# Side chains at the interface: a minibinder for a ribonuclease P protein

The starting design is an 80-residue minibinder that rests two helices and their connecting loop against its target, the ribonuclease P protein component from a Verrucomicrobiota bacterium.

Target sequence: MLARQFAFSKNRRLTRPAEFEYVKKNGRVHRGRLLVISVVLLNDVGPFRAGFVTSRALGSAVVRNRVRRRLREIVRKRQREIAPATWIVTIGRASAARASYEQLEAEWLRLAKRASILATQC

Starting binder sequence: NEEEKRELKESIEALSRHVSALLAEVDSMEIDIKFVEFLLKVVDSWERKAMALGGDPKPLKALAEIREKIKRVLKKAKAQ

Co-folded model of the target and the binder:
């Protein structure tokens, strides 16, 4: 008897602590100066799901929220280019606090392309 | 059910776009071969889902086409 199959909903956010822990334990990690991404492939049907974490060393809650908001915007802007059936956690490192939006975007794109979860068409 | 069929169709379309873009870019970018190998397992799983939902020929044909593109991505990526 097959195990219960987890179906992806249209909710594109990872929000539950267990989901973050699963990605932390099982994810393939790609590291940069500003960001880290961790990616897990699930063979269940559905779109990608994304979570966003900031280091406490990044700054105050206001600064961390701003960085998380920028990261969400970067991912949402590119959502049609992101592989389905993936769970992606983007982690803002302390250096992300002083990075411009454009610097965060460029690094996220580089890391996502190295992970092969992003395929941009001209 | 109808919701599951709709979700499968949307997911297949997204995977088709992603794999086509990978194939178009494989010569100019570094490819994570392990990620692409997992995509073959995803296609296998979604074929089983399509059969369980009634075996409609359109999603099965789309998945077969995606599988062939994944194989082409792998062949090119491994030759690099």
């Amino acid at each position: 008897m097959l195990a219960r199959q987890f179906a992806f909903s249209k909710n594109r956010r990872l929000t539950r602590p267990a989901e973050f822990e699963y990605v932390k334990k099982n994810g393939r990690v790609h590291r940069g100066r500003l960001l880290v991404i961790s990616v897990v492939l699930l063979n269940d049907v559905g779109p990608f799901r994304a979570g966003f974490v900031t280091s406490r060393a990044l700054g105050s809650a206001v600064v961390r929220n701003r960085v998380r908001r920028r990261l969400r915007e970067i991912v949402r802007k590119r959502q049609r280019e992101i592989a389905p059936a993936t769970w992606i956690v983007t982690i803002g490192r302390a250096s992300a606090a002083r990075a411009s939006y454009e610097q965060l975007e460029a690094e996220w794109l580089r890391l996502a392309k190295r992970a092969s979860i992003l395929a941009t068409q001209c | 059910n109808e919701e599951e069929k709709r979700e499968l169709k949307e997911s297949i379309e997204a995977l088709s776009r992603h794999v086509s873009a990978l194939l178009a870019e494989v010569d100019s970018m570094e490819i994570d071969i392990k990620f692409v190998e997992f995509l073959l397992k995803v296609v296998d799983s979604w074929e089983r889902k399509a059969m369980a939902l009634g075996g409609d020929p359109k999603p099965l044909k789309a998945l077969a086409e995606i599988r062939e593109k994944i194989k082409r991505v792998l062949k090119k990526a491994k030759a690099q």

From helix 1, binder H18 reaches between target A83 and the target loop at S116 to A119, while binder A14 and L15 lean on target P84. In the connecting loop, binder D32 pairs with target R28. From helix 2, binder F35 covers a largely nonpolar patch around target L41 and I117, and binder W46 lies near target V45.

All structures here are computed, so every effect on binding is a prediction, not a measurement. Each round alters the running best, initially the starting design.

## Round 1: Position 18

Changing H to F at position 18 leaves predicted binding about the same. Histidine's hydrogen bonds to the backbone of target E81 and S116 disappear, while phenylalanine keeps the nonpolar contacts and adds target I82 and P84. Extra packing may offset the lost bonds. The binder keeps H18.

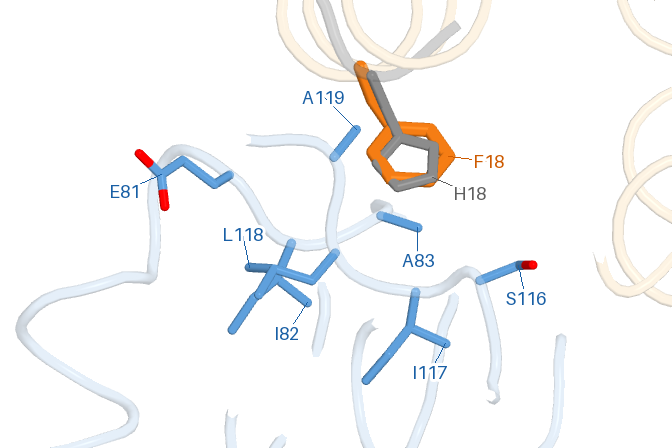
H to F at position 18 near target E81, A83 and S116 to A119, with the old side chain gray, the new one orange and target residues blue. These views use one predicted model apiece and draw its polar contacts as dashes; the description keeps to bonds found in a majority of the models.

## Round 2: Positions 10, 18 and 38

With E to D at position 10, H to S at position 18 and F to V at position 38, the modelled interaction gets weaker. The variant cannot be placed reliably. Binder E10 has no steady contact to lose, so shrinking H18 beside target I117, or F38 beside target L41, is the likelier cause.

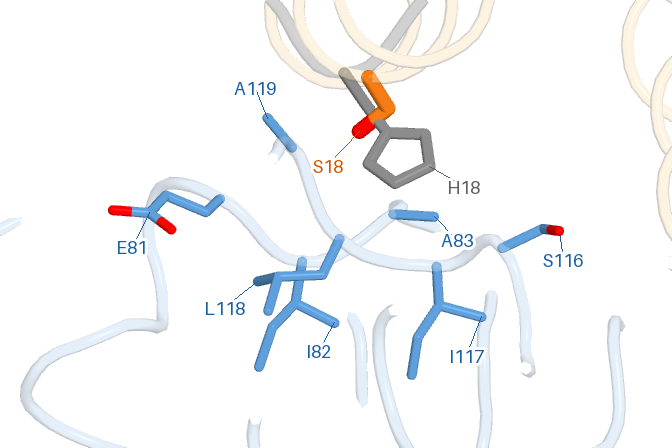
H to S at position 18, with target E81 to A83 and S116 to A119.

## Round 3: Positions 15, 30 and 32

Combining L to D at position 15, E to N at position 30 and D to N at position 32 is computed to be unfavorable. The new contacts are uncertain, but neutral asparagine cannot reproduce binder D32's salt bridge to target R28, and aspartate would bring charge against nonpolar target P84. Either could contribute.

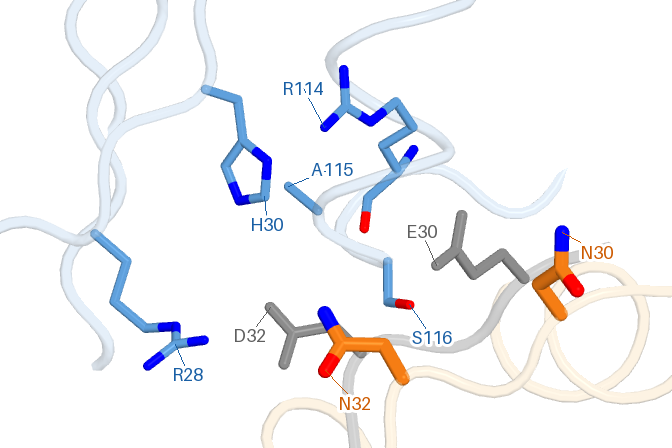
D to N at position 32 and E to N at position 30, overlaid on the earlier pose near target R28, H30 and S116.

## Round 4: Positions 7, 35 and 46

After E to W at position 7, F to I at position 35 and W to L at position 46, predicted binding is weaker. No dependable arrangement emerges. The rings of binder F35 and W46 each span several target residues, and smaller aliphatic side chains probably cover those surfaces less well.

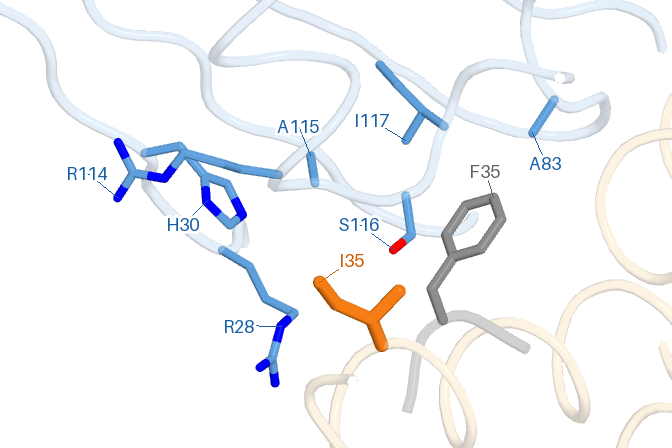
F to I at position 35, with target R28, A83, S116 and I117.

## Round 5: Position 15

On its own, L to D at position 15 is disfavored by the calculation. Leucine offers a nonpolar surface to the ring of target P84, whereas aspartate would have to shed water there without a compensating partner. This is an inference, as the variant's placement is unresolved.

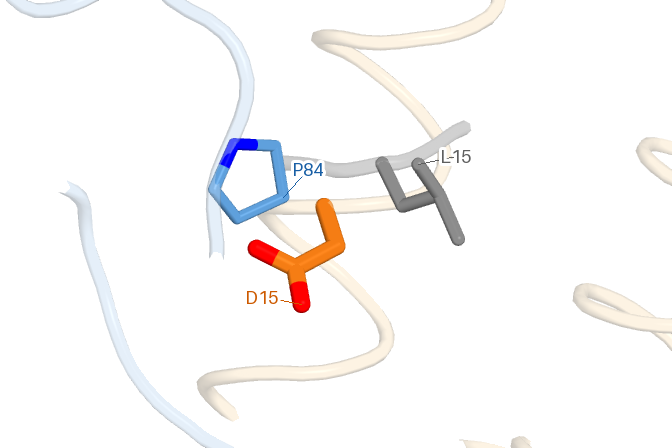
L to D at position 15, overlaid on the earlier pose beside target P84.

## Round 6: Position 46

With only W to L at position 46, the modelled interaction gets weaker. Tryptophan touches target D44, V45 and P84 and hydrogen-bonds to the backbone of that aspartate. The variant has no trustworthy pose, but leucine lacks both the broad ring and its NH, suggesting that hydrophobicity alone is insufficient.

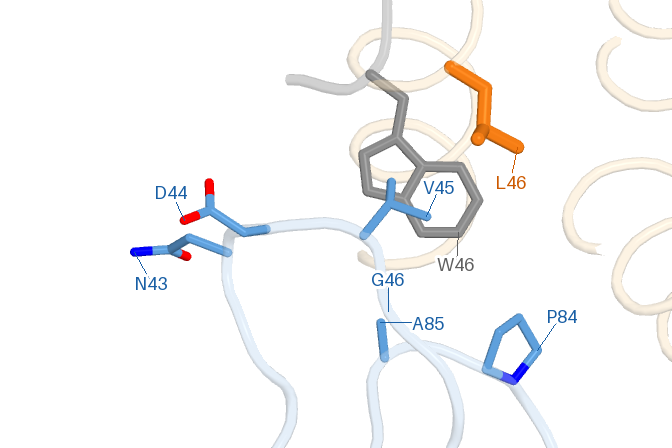
W to L at position 46, with target N43 to G46, P84 and A85.

## Round 7: Positions 8, 30 and 31

Together, L to Q at position 8, E to W at position 30 and I to Y at position 31 are computed to be unfavorable. How this variant sits is unclear. Glutamine may suit target V45 less well than leucine, or the aromatics may crowd a binder loop segment that previously just grazes target S116.

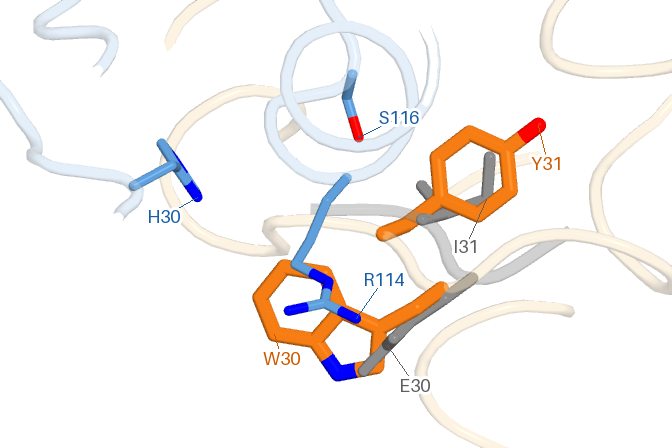
E to W at position 30 and I to Y at position 31, with target H30, R114 and S116.

## Round 8: Position 7

The change is E to R at position 7, and predicted binding is much stronger. Glutamate only skims the target around V45, and so does arginine. Elsewhere, binder D32 gains a hydrogen bond to target H30, while binder W46 loses its bond to target D44. Reversing the charge near that acidic residue might help, but the contacts do not explain so large a gain. R7 enters the running best.

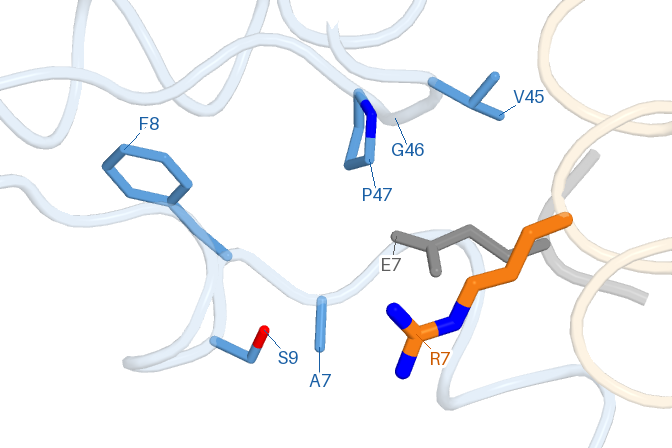
E to R at position 7, with target F8, S9 and V45 to P47.

## Round 9: Position 34

Changing K to P at position 34 is disfavored by the calculation. Both side chains lie against target R28, so the contacts offer no explanation. Proline's restricted backbone may play a part.

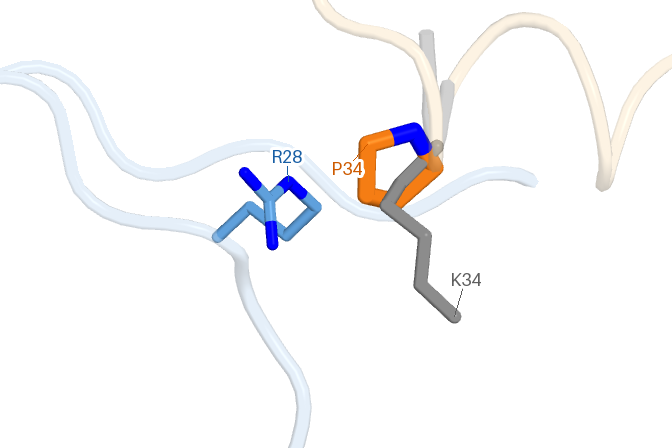
K to P at position 34, beside target R28.

## Round 10: Positions 21, 25 and 34

With A to K at position 21, E to N at position 25 and K to P at position 34, the modelled interaction is essentially unchanged. Binder K21 keeps alanine's contact with target A119, and position 25 shifts its hydrogen bond from the backbone of target T120 to that of A119. These two changes seem to offset the proline's cost, but the running best stands.

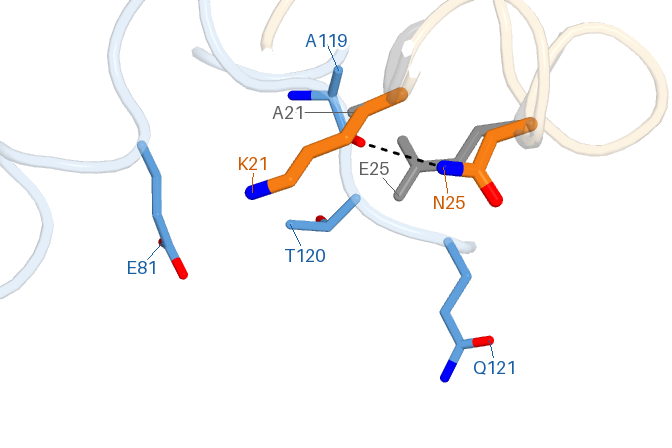
E to N at position 25 and A to K at position 21, with target E81 and A119 to Q121.

## Round 11: Positions 21, 34 and 38

The combination of A to K at position 21, K to P at position 34 and F to G at position 38 is favored by the calculation. Contacts with target A119 and R28 persist. Glycine gives up most of the contact with target L41, while binder V42 now meets target A85. Removing the ring may let helix 2 settle differently, though that change is not isolated. All three carry forward.

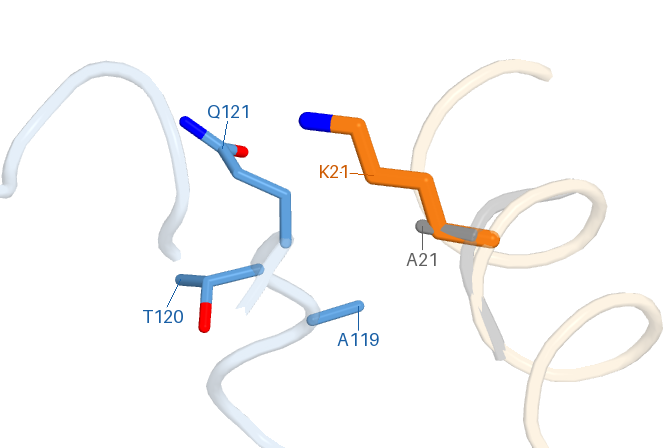
A to K at position 21, with target A119 to Q121.

## Round 12: Positions 18, 20 and 45

Following H to F at position 18, S to N at position 20 and S to N at position 45, predicted binding is weaker. Binder F18 forfeits the hydrogen bond to target S116, position 20 stays off the interface, and binder N45 still bonds to target N43. Since F18 alone is neutral in round 1, the other changes or the altered background may matter. Binder L8, V42 and W46 also lose contacts.

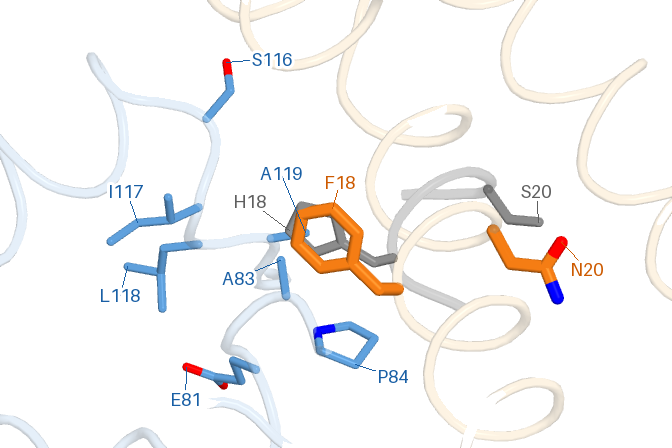
H to F at position 18 and S to N at position 20, with target A83, P84 and S116 to A119.

## Round 13: Positions 25, 32 and 39

With E to D at position 25, D to P at position 32 and L to Y at position 39, the modelled interaction gets much weaker. Proline has neither a carboxylate nor a backbone NH, and the salt bridge to target R28 vanishes along with hydrogen bonds to target H30 and S116. That loss probably outweighs binder Y39's new bond to the backbone of target P84. Position 25 remains marginal.

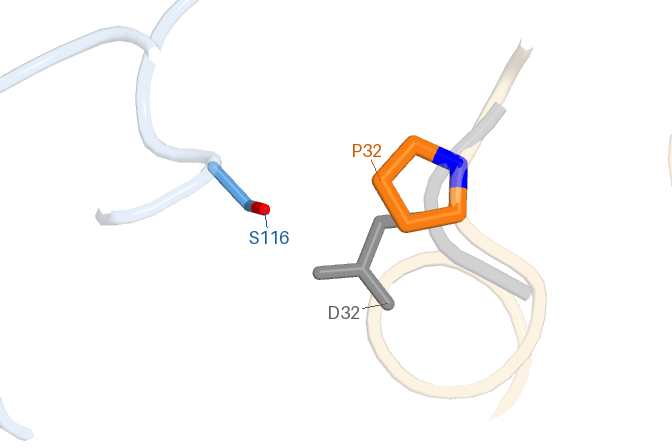
D to P at position 32 beside target S116, with the old binder overlaid on the new pose.

## Round 14: Positions 22, 29 and 36

Making L to Y at position 22, M to Q at position 29 and V to Y at position 36 is computed to be unfavorable. Both tyrosines press against target S116, and binder Y22 bonds to the backbone of target K113 and L118. However, position 29 leaves target K113, and binder H18 loses target A119. The added bulk may displace useful contacts.

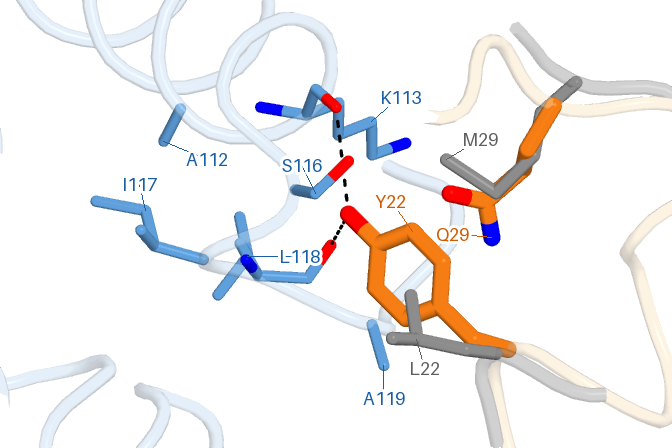
L to Y at position 22 and M to Q at position 29, with target K113 and S116 to A119.

## Round 15: Positions 8, 35 and 39

After L to Q at position 8, F to N at position 35 and L to A at position 39, predicted binding is far weaker. No convincing pose remains. All three original side chains make nonpolar contacts: binder L8 with target V45, and binder F35 and L39 around target L41. Polar or smaller replacements plausibly strip away that packing.

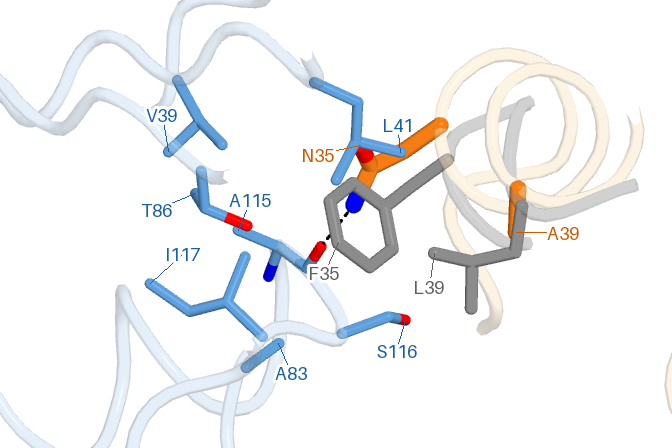
F to N at position 35 and L to A at position 39, with target V39, L41, A83 and I117.

## Round 16: Positions 25, 29 and 39

With E to N at position 25, M to Q at position 29 and L to M at position 39, the modelled interaction gets stronger. Position 25 goes from brushing target T120 to hydrogen-bonding with the backbone of target A119. Binder Q29 keeps methionine's contact with target K113 and adds bonds to the backbone of target K113 and L118, while binder M39 stays on target L41. Amides suit exposed backbone, which may explain the joint gain. All three join the running best.

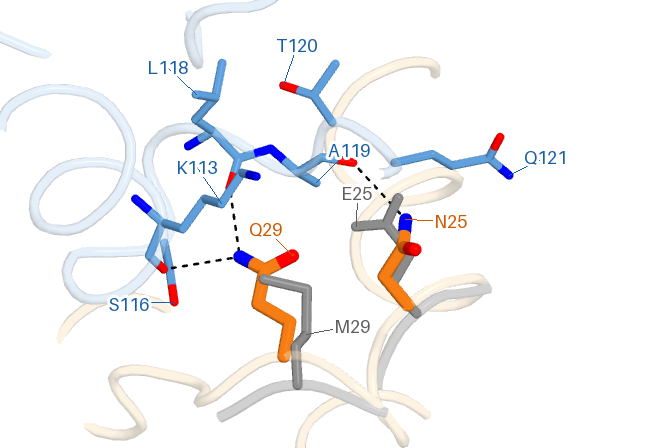
M to Q at position 29 and E to N at position 25, with target K113, L118 and A119.

## Round 17: Positions 15, 21 and 22

The set of L to A at position 15, K to I at position 21 and L to F at position 22 is disfavored by the calculation. Binder A15 scarcely reaches target P84, binder F22 loses target A119, and binder Q29 loses its bond to target K113. A new contact between binder I21 and target T120 apparently fails to compensate.

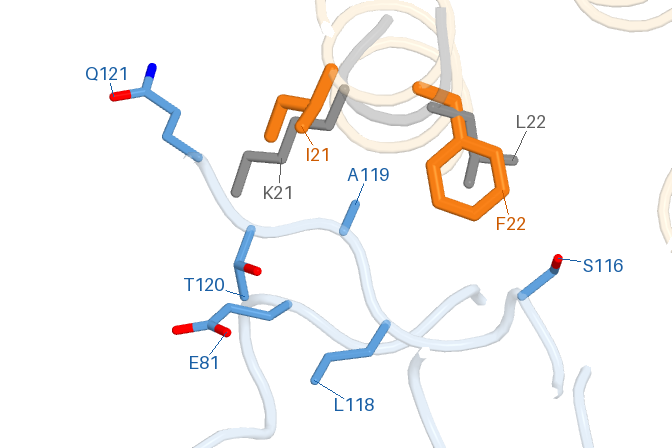
K to I at position 21 and L to F at position 22, with target S116, A119 and T120.

## What this target wants from a binder

The best design overall comes from round 16: NEEEKRRLKESIEALSRHVSKLLANVDSQEIDIPFVEGMLKVVDSWERKAMALGGDPKPLKALAEIREKIKRVLKKAKAQ

It differs from the start by carrying R7, K21, N25, Q29, P34, G38 and M39. Its interface is modelled with confidence, and its predicted binding is much stronger.

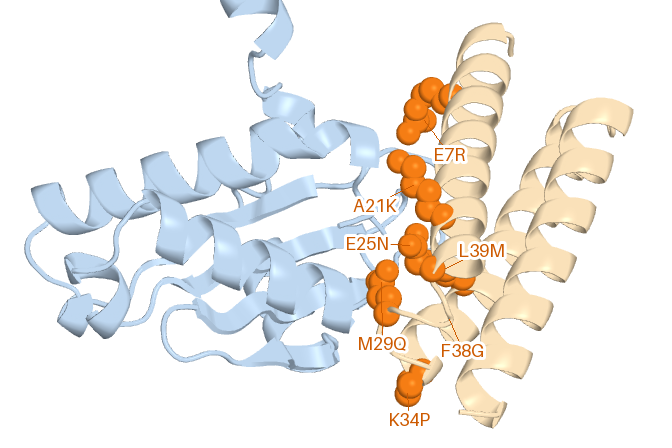
The final complex, with the target pale blue, the binder pale orange and side chains that differ from the start as orange spheres.

The predictions favor nonpolar cover for the target's nonpolar surfaces: binder F35 over target V39, L41 and I117, leucine or methionine at position 39 beside target L41, binder L15 on target P84, and binder W46 along the target loop around V45. Single changes support positions 15 and 46, while the case for 35 and 39 rests on combinations.

Around this core, they favor polar side chains with specific partners: binder D32 facing target R28 and H30, and amides at positions 25 and 29 facing target backbone. Position 18 accepts histidine or, in the starting background, phenylalanine. At position 7, arginine is strongly preferred to glutamate, and in the final model it bonds to the backbone of target V45. Binder K21, P34 and G38 are favored only as a set.

The calculations argue against aspartate at position 15, leucine at 46 and proline introduced alone at 34. Less directly, they warn against removing the carboxylate at 32 or the ring at 35, and against adding aromatic bulk beside target S116, even when it creates new contacts.